# Reshaping a helical minibinder against a fungal DUF567 protein

An isoleucine on a beta strand, with tyrosines nearby and charged side chains farther out, marked the site addressed here. It belonged to the DUF567-domain-containing protein of Neocallimastix californiae, the target of a 75-residue minibinder. Every structure and binding effect below came from computation rather than measurement.

Target sequence: MELVNDRDREVTNPKNPIIAINQRFVHDKEITLLLKEKILSFSNEDYIVKDTEGISYFKCKGKAFSIRDKKFINDTDNNPILVIQNKILSLKGQMDLLDGKDNSKVIGKITPDSLLVKKKFTVQFYNKSTSNIEYVDMNCDYSGSICEVIYHEGKEETLICEITKKELEEKYALSSQDDYYIKIAPGVDSALMMAIALCFDDFKNEQTYK

Starting binder: MSKKDDDDDDDDLLDELNLEAYSKFFDMQYPMRKLFKKIAKKLPPEQRDAFRKRMNELMKSMVKRFLEAQEKLNQ

Modelled complex:
């Protein structure tokens, strides 16, 4: 049961686990991953995604000029996990999430609810725990500082992930090198949430108004 | 299109067809859910939960059949 004051900012374990990519990415505790801004656009080197305790989780592969519509995410042992196919220049504005080992297999899709105002997105994915294609909503604020990921289980809405861009005026010690905090609930596939966070960053940095 | 070090020319067409099949299957899911919600609103309130459960089981069955069909193509 969720207790609400002004806003629903606490991430909560869903009733059904979210297992989109692999059960090994589903943790029994809350984790917070750290991400730098514009990693999909400007990185010449591989980027290691770590949590707030310094534990490495994923590797975003370095920029490859000949494959601008695809970005590759591996685990820390360089095993392929997923591919993000950026179709933001298309009329649909979609991003496809592809299986890392079989890039012909779609495991999820991220679609803006409006091509004019990219503040709300629908993310579809196959959930192995329910054997069905399900969805989460990305609800982003106007400034691109917060994105809330909401999972729908019948009538229930569960905040399973919160992506927060730290403001430089706050001058937190953790924020001097880190641009985004990705807080992920227990029971939630962190590889899926990483893909969502990368897509959120990409959408924000490719818009003319941001 | 994939930019890996793999060079699998014989499977390029099959990979494109597989990608298209998966993509179209995903694309139909949200419109179907919207349609089911619209129909449910037109039902008497006491029938809505049973309808939603039935439609969810139908969608799970469609996913199962699609995945089984894709598996057979790879055998």

At the outset, the binder's first helix laid Phe26 across the target's strands and paired Asp27 with the target's Lys109. Binder residues Phe25, Phe26 and Gln29 gathered around that isoleucine, Ile133, joined by Val63 from the second helix. Each design below was built from the incumbent, the best design so far, and compared with it.

## 1. Aspartate 27 to glutamine

Swapping aspartate 27 to glutamine gave a design that ranked worse. The binder's Asp27 had formed a salt bridge with the target's Lys109, whereas neutral glutamine only brushed Lys109 and Gln94. The binder's Arg52 also came near the like-charged target Lys155. Losing the charge pair was the likeliest cost.

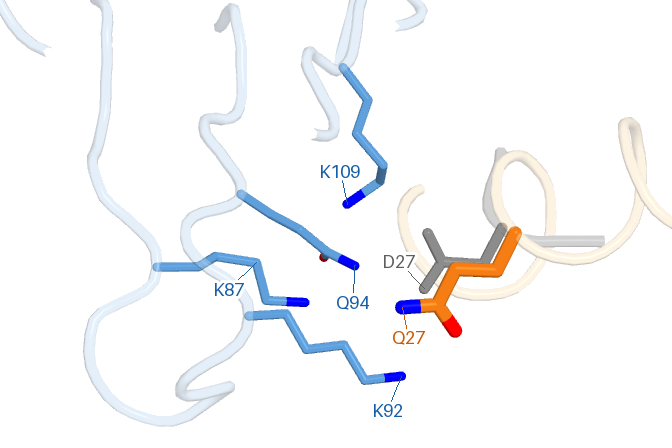
Aspartate 27 to glutamine, with the old side chain gray, the new one orange, and target residues including Gln94 and Lys109 blue. The close-ups each come from a single predicted structure, whose polar contacts are dashed; the description keeps to bonds found in a majority of the models.

## 2. Phenylalanine 26 to tyrosine

The change of phenylalanine 26 to tyrosine was predicted to be very damaging. The original ring had rested against the target's Val106 through Lys109, Gln124, Phe125 and Ile133, with a backbone hydrogen bond to Gln124. The variant could not be placed reliably, perhaps because this close-fitting spot offered an added hydroxyl neither room nor a partner.

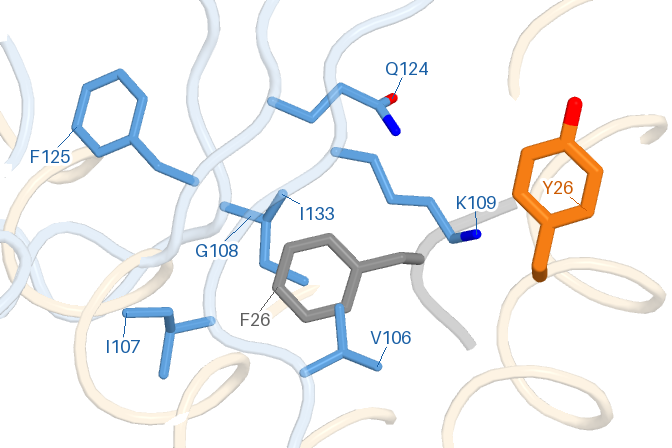
Phenylalanine 26 to tyrosine, overlaid on the earlier pose beside target residues Val106 through Lys109, Gln124, Phe125 and Ile133.

## 3. Tyrosine 30 to histidine

With tyrosine 30 changed to histidine, the design scored far below the incumbent, and its position on the target became uncertain. This first-helix tyrosine had only grazed the target's Gln124, so its contacts did not explain so large a loss.

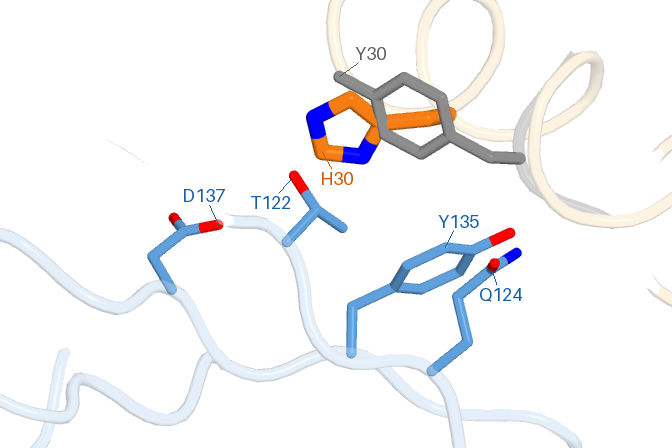
Tyrosine 30 to histidine, near target residues Thr122, Gln124, Tyr135 and Asp137.

## 4. Serine 23 to proline

Changing serine 23 to proline ranked far worse. The serine had hydrogen bonded to the target's Lys109, and the variant had no dependable binding arrangement. Proline lacks both the hydroxyl and the backbone amide hydrogen, so it probably removed that bond while also distorting the first helix.

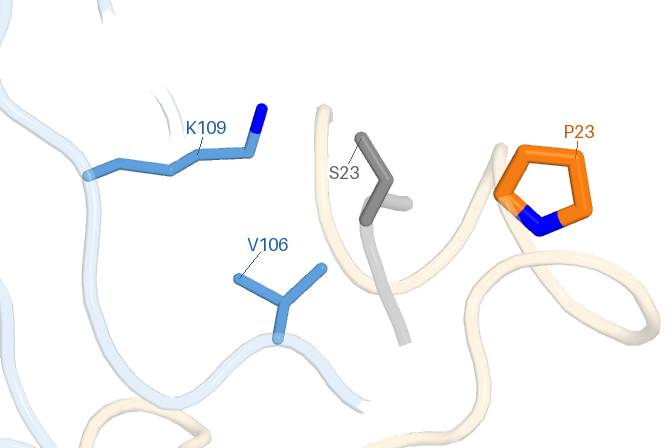
Serine 23 to proline, superimposed on the earlier pose with target residues Val106 and Lys109.

## 5. Tyrosine 22 to phenylalanine

The swap of tyrosine 22 to phenylalanine was expected to make a weaker binder. Tyrosine had leaned against the target's loop residues Lys105 and Val106, while phenylalanine kept only Val106. Nearby, the binder's Asp15 lost touch with the target's Ser104, and Leu19 lost its backbone hydrogen bond to it. New salt bridges, from binder Glu20 and Glu71 to target Lys87 and Lys105 respectively, evidently did not compensate.

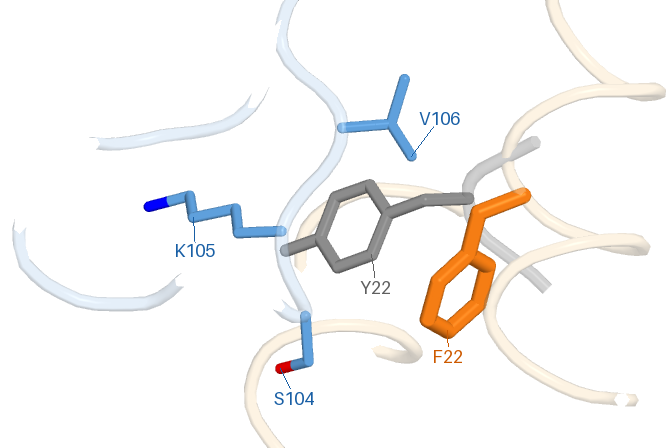
Tyrosine 22 to phenylalanine, beside target residues Ser104, Lys105 and Val106.

## 6. Arginine 33 to alanine and aspartate 49 to serine

Together, arginine 33 to alanine and aspartate 49 to serine scored far below the incumbent. Arg33 had hydrogen bonded to the backbone of the target's Ile133 and lain against Tyr135, while Asp49, on the second helix, had no lasting target contact. The variant found no convincing placement. Alanine's short reach was a plausible cause, although the swaps were not separated.

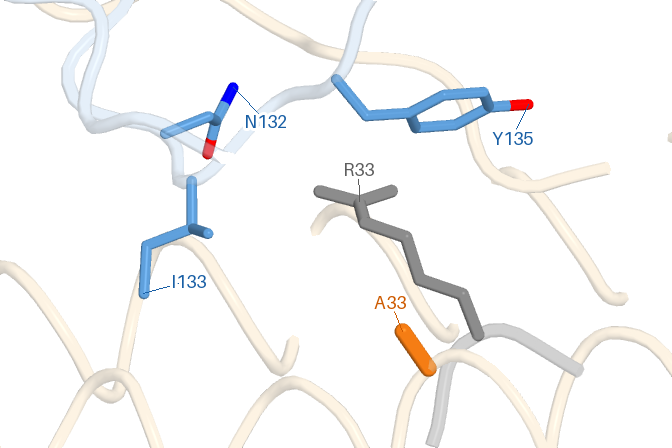
Arginine 33 to alanine, near target residues Asn132, Ile133 and Tyr135.

## 7. Arginine 33 to serine and lysine 60 to glutamine

Pairing arginine 33 to serine with lysine 60 to glutamine was predicted to be severely damaging, leaving the complex poorly defined. Lys60, on the second helix, had touched the target's Asn132. Serine, like alanine, was probably too short to reach the target's Tyr135, which suggested that size mattered at position 33, though the glutamine could also have contributed.

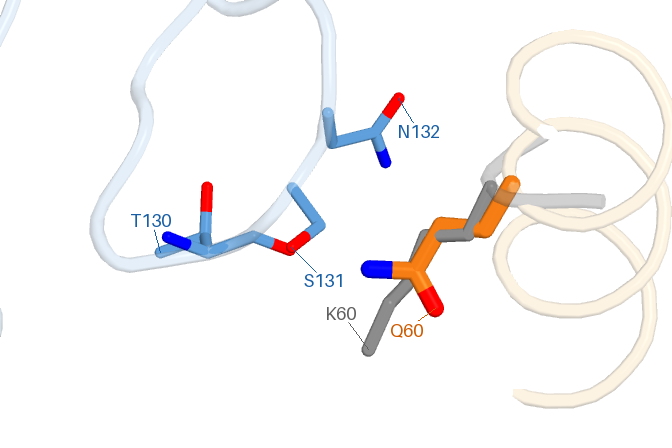
Lysine 60 to glutamine, overlaid on the earlier pose with target residues Thr130, Ser131 and Asn132.

## 8. Phenylalanine 26 to methionine

Taking phenylalanine 26 to methionine ranked far worse, and no trustworthy pose emerged. Methionine is hydrophobic but narrow and flexible. In this version of the binder, it may have been unable to replace the ring's broad contact stretching from the target's Val106 to Ile133.

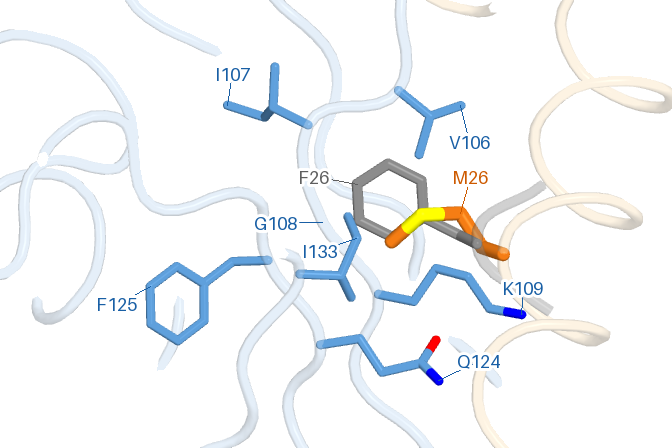
Phenylalanine 26 to methionine, among target residues Val106 through Lys109, Gln124, Phe125 and Ile133.

## 9. Aspartate 27 to lysine

Reversing a charge with aspartate 27 to lysine was expected to give a much weaker binder. The variant could not be positioned with confidence. A positive side chain had replaced the partner of the target's Lys109, presumably turning attraction into repulsion. This fitted the milder loss with neutral glutamine.

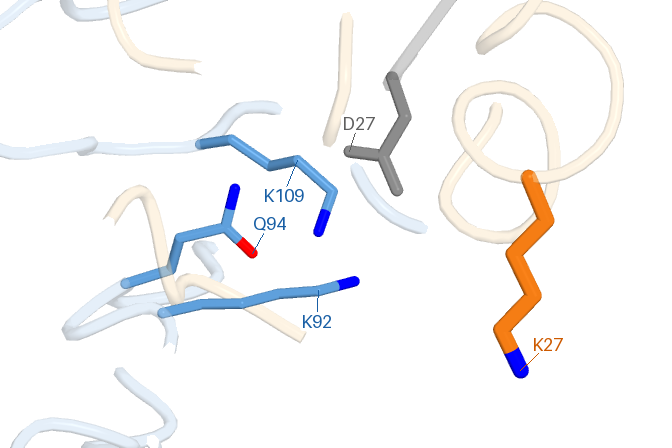
Aspartate 27 to lysine, superimposed on the earlier pose near target residues Lys92, Gln94 and Lys109.

## 10. Glutamine 29 to histidine

Swapping glutamine 29 to histidine scored above the incumbent. Glutamine had contacted the target's Ile133. Histidine kept that contact, lay against Tyr135 and hydrogen bonded to it, as a ring with polar nitrogens is well suited to do. The binder's Tyr30 also gained a backbone hydrogen bond with Tyr135, and its Lys60 reached the target's Ser131. This design became the incumbent.

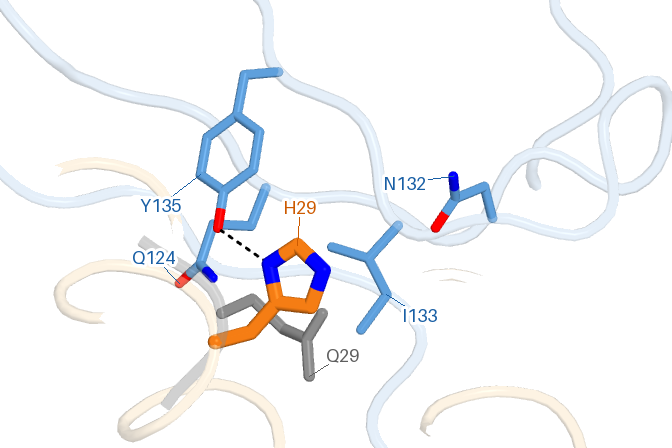
Glutamine 29 to histidine, beside target residues Gln124, Asn132, Ile133 and Tyr135.

## 11. Leucine 19 to histidine, lysine 41 to alanine and lysine 60 to histidine

The combination of leucine 19 to histidine, lysine 41 to alanine and lysine 60 to histidine was predicted to be advantageous. His19 preserved leucine's contact and backbone hydrogen bond with the target's Ser104, and position 41 had no steady contact in either form. Lys60 had by then bonded to the backbone of the target's Thr130; His60 bonded to the backbones of both Thr130 and Ser131 while still touching Asn132.

The binder's Val63 also reached Asn132, and its Asn56 lost a hydrogen bond there. The added backbone bond may have helped, but no swap could be credited alone. All three were carried forward.

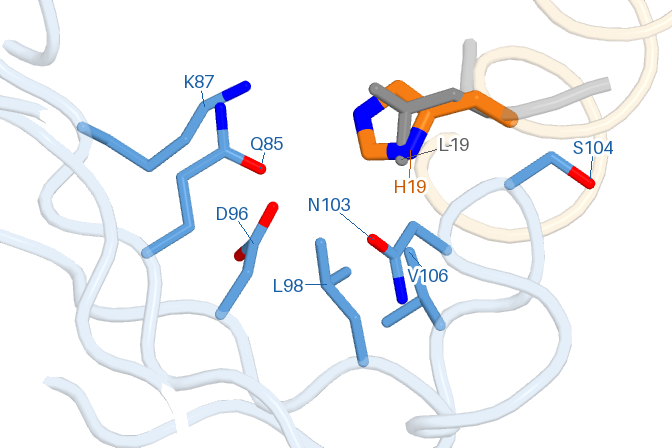
Leucine 19 to histidine, with target residues including Lys87, Asn103, Ser104 and Val106.

## 12. Tyrosine 22 to valine, tyrosine 30 to serine and lysine 64 to arginine

A design combining tyrosine 22 to valine, tyrosine 30 to serine and lysine 64 to arginine ranked far worse, with no reliable fit to the target. Tyr22 had covered the target's Lys105 and Val106, Tyr30 had come to rest against Thr122 and Tyr135, and Lys64 had only skimmed Ser131. Removing two large rings probably cost substantial contact surface, though each swap's share was unknown.

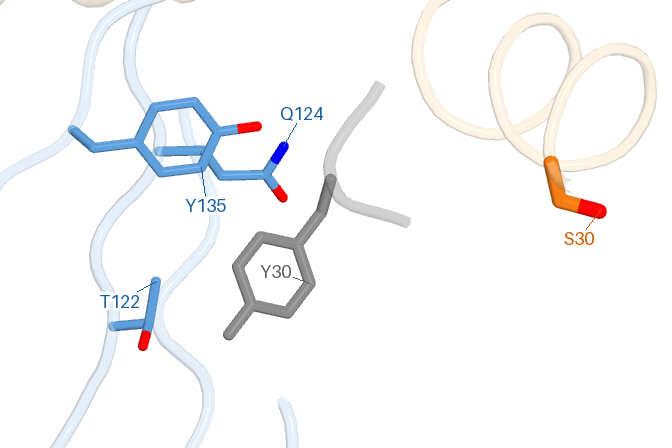
Tyrosine 30 to serine, overlaid on the earlier pose with target residues Thr122, Gln124 and Tyr135.

## 13. Aspartate 15 to leucine and serine 23 to valine

Introducing aspartate 15 to leucine with serine 23 to valine scored far below the incumbent. Leu15 barely reached the target's Ser104, which aspartate had contacted. Val23, lacking a hydroxyl, lost the hydrogen bond to the target's Lys109 and made only glancing contacts. The binder's His19 and His60 also lost their bonds to the backbones of Ser104 and Thr130, respectively, suggesting that the interface had loosened more widely.

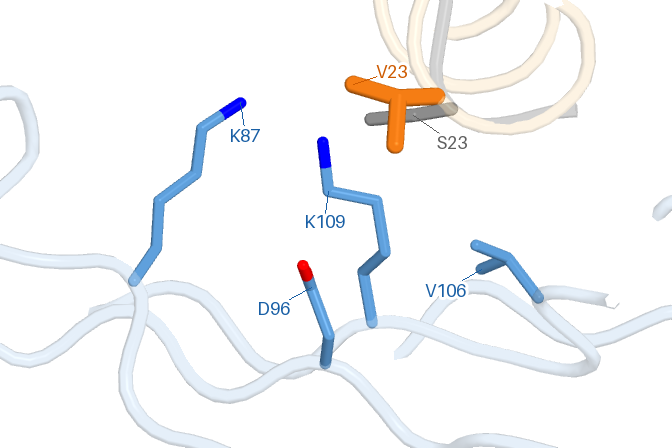
Serine 23 to valine, near target residues Lys87, Asp96, Val106 and Lys109.

## 14. Tyrosine 22 to phenylalanine

On the updated incumbent, tyrosine 22 to phenylalanine was predicted to be strongly damaging. This time phenylalanine kept contact with both Lys105 and Val106 of the target, so the contacts did not account for the drop. Removing the hydroxyl had nevertheless been unfavorable in two different backgrounds.

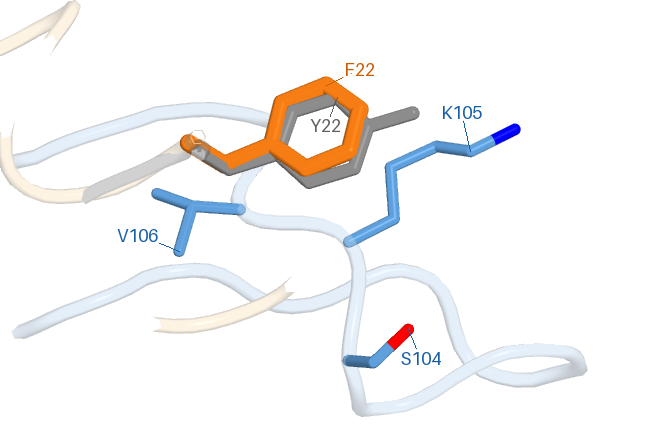
Tyrosine 22 to phenylalanine, alongside target residues Ser104, Lys105 and Val106.

## 15. Tyrosine 22 to tryptophan and aspartate 27 to glutamine

With tyrosine 22 to tryptophan and aspartate 27 to glutamine, the design was expected to be a far weaker binder, and its placement was unresolved. Glutamine removed the charge that had paired with the target's Lys109, a swap already unfavorable alone. The larger tryptophan may also have fitted poorly against the target's Lys105 and Val106.

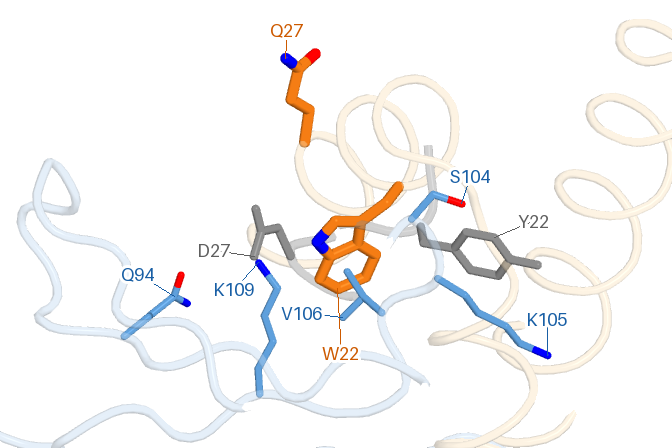
Tyrosine 22 to tryptophan and aspartate 27 to glutamine, superimposed on the earlier pose with target residues Gln94, Ser104 through Val106, and Lys109.

## 16. Phenylalanine 26 to methionine and arginine 33 to tyrosine

Making phenylalanine 26 to methionine alongside arginine 33 to tyrosine ranked better, and the binder shifted on the target. Met26 kept the target's Gly108, Lys109 and Gln124, including the backbone hydrogen bond, but gave up the ring's other contacts. Tyr33 lay against the target's Tyr135, as arginine had. The binder's Tyr22 moved from Lys105 and Val106 onto Ile133, while His19 traded its Ser104 backbone bond for a hydrogen bond to Asp102 and contact with Lys105.

Methionine alone had fared badly in design 8, so its effect apparently depended on context: Tyr33, the swaps adopted since then, or both. The pair entered the incumbent together.

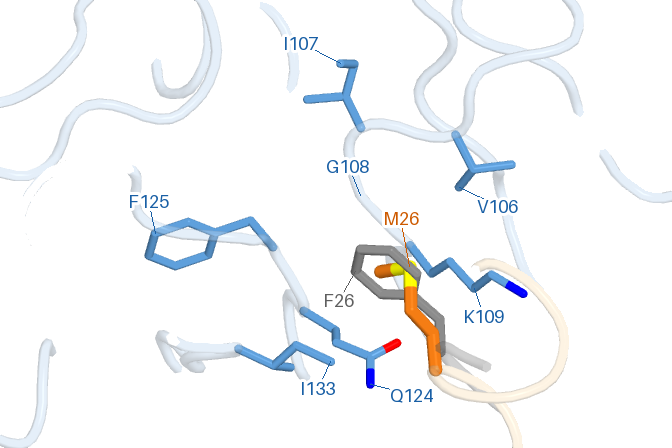
Phenylalanine 26 to methionine, with target residues Val106 through Lys109, Gln124, Phe125 and Ile133.

## 17. Aspartate 12 to glutamate, aspartate 15 to glutamine and serine 23 to asparagine

The set of aspartate 12 to glutamate, aspartate 15 to glutamine and serine 23 to asparagine was predicted to be tolerated, ranking about level with the incumbent. Position 12 still had no steady contact, while Gln15 gained a hydrogen bond to the target's Asp102. Asn23 kept serine's contact with Val106 and its side-chain bond to Lys109, but lost the backbone bond to that lysine. Gains and losses may have balanced, and the swaps were not kept.

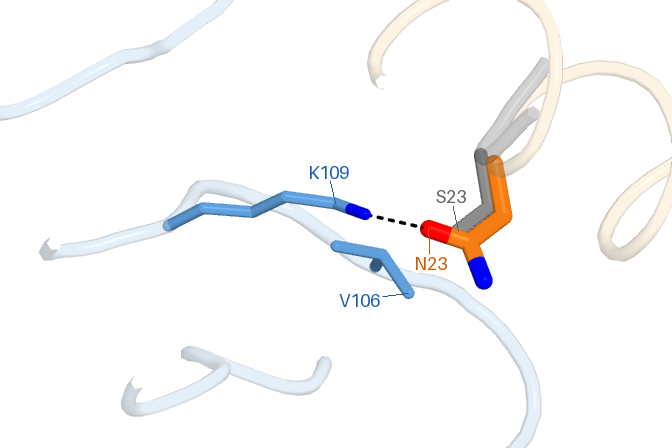
Serine 23 to asparagine, beside target residues Val106 and Lys109.

## 18. Alanine 21 to leucine

Changing alanine 21 to leucine scored far below the incumbent. Neither side chain made steady contact with the target, yet neighboring binder residues moved. Tyr22 left the target's Ile133 for Lys105 and Val106, and His19 exchanged Asp102 and Lys105 for Val106. The added bulk may have acted indirectly, by altering how the first helix sat.

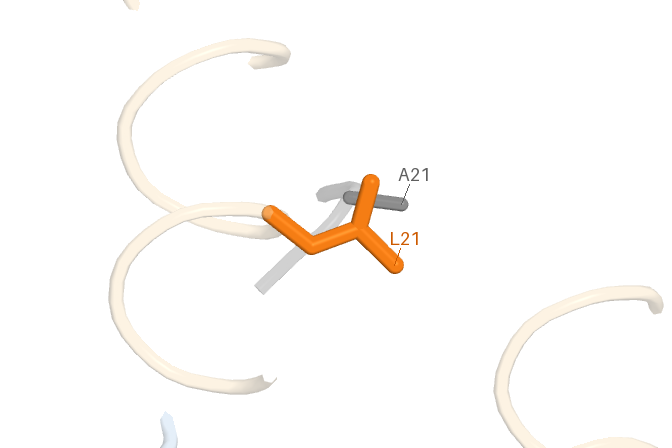
Alanine 21 to leucine, with no target residue close enough to be drawn.

## The final design

Design 16 was the best overall, ranking far better than the start with a confidently predicted interface. It carried His19, Met26, His29, Tyr33, Ala41 and His60.

Final binder: MSKKDDDDDDDDLLDELNHEAYSKFMDMHYPMYKLFKKIAAKLPPEQRDAFRKRMNELMHSMVKRFLEAQEKLNQ

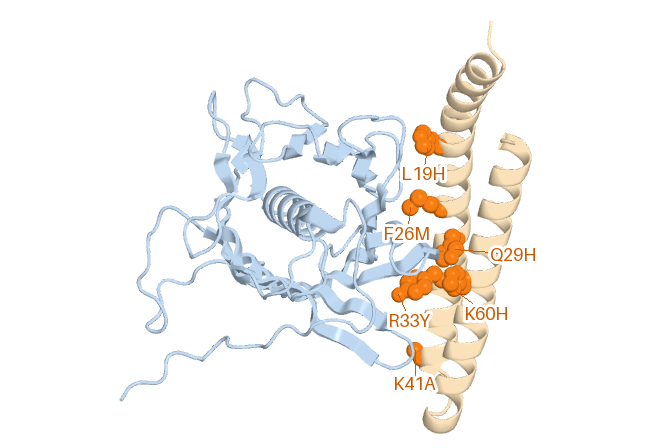
The final complex, with the target pale blue, the binder pale orange and side chains differing from the start shown as orange spheres.

## What this target wanted from a binder

The predictions favored rings around the target's Ile133 and Tyr135. Binder residues Tyr22, Phe25, His29 and Val63 covered the isoleucine, while His29, Tyr30 and Tyr33 surrounded the tyrosine. Position 26 suited a hydrophobic side chain over the target's Gly108, Lys109 and Gln124: phenylalanine at first, and methionine only in the later setting that included Tyr33.

At the target's Lys109, the predictions favored a negative charge at binder position 27 and a small hydrogen-bonding residue, serine or possibly asparagine, at 23. Histidines at 19 and 60 offered hydrogen bonds to the target's loop and strand edges near Asp102 and Ser131. The final model also paired the binder's Lys34 and Lys37 with the target's Asp113 and Asp137, and set Leu67 against Tyr126, though those binder positions were never varied.

The predictions argued against replacing Tyr22 or Tyr30, putting tyrosine at 26, and neutralizing or reversing the charge at 27. Proline at 23 and leucine at 21 were also best avoided, as were, less certainly because they came with other swaps, valine at 23 and short side chains at 33.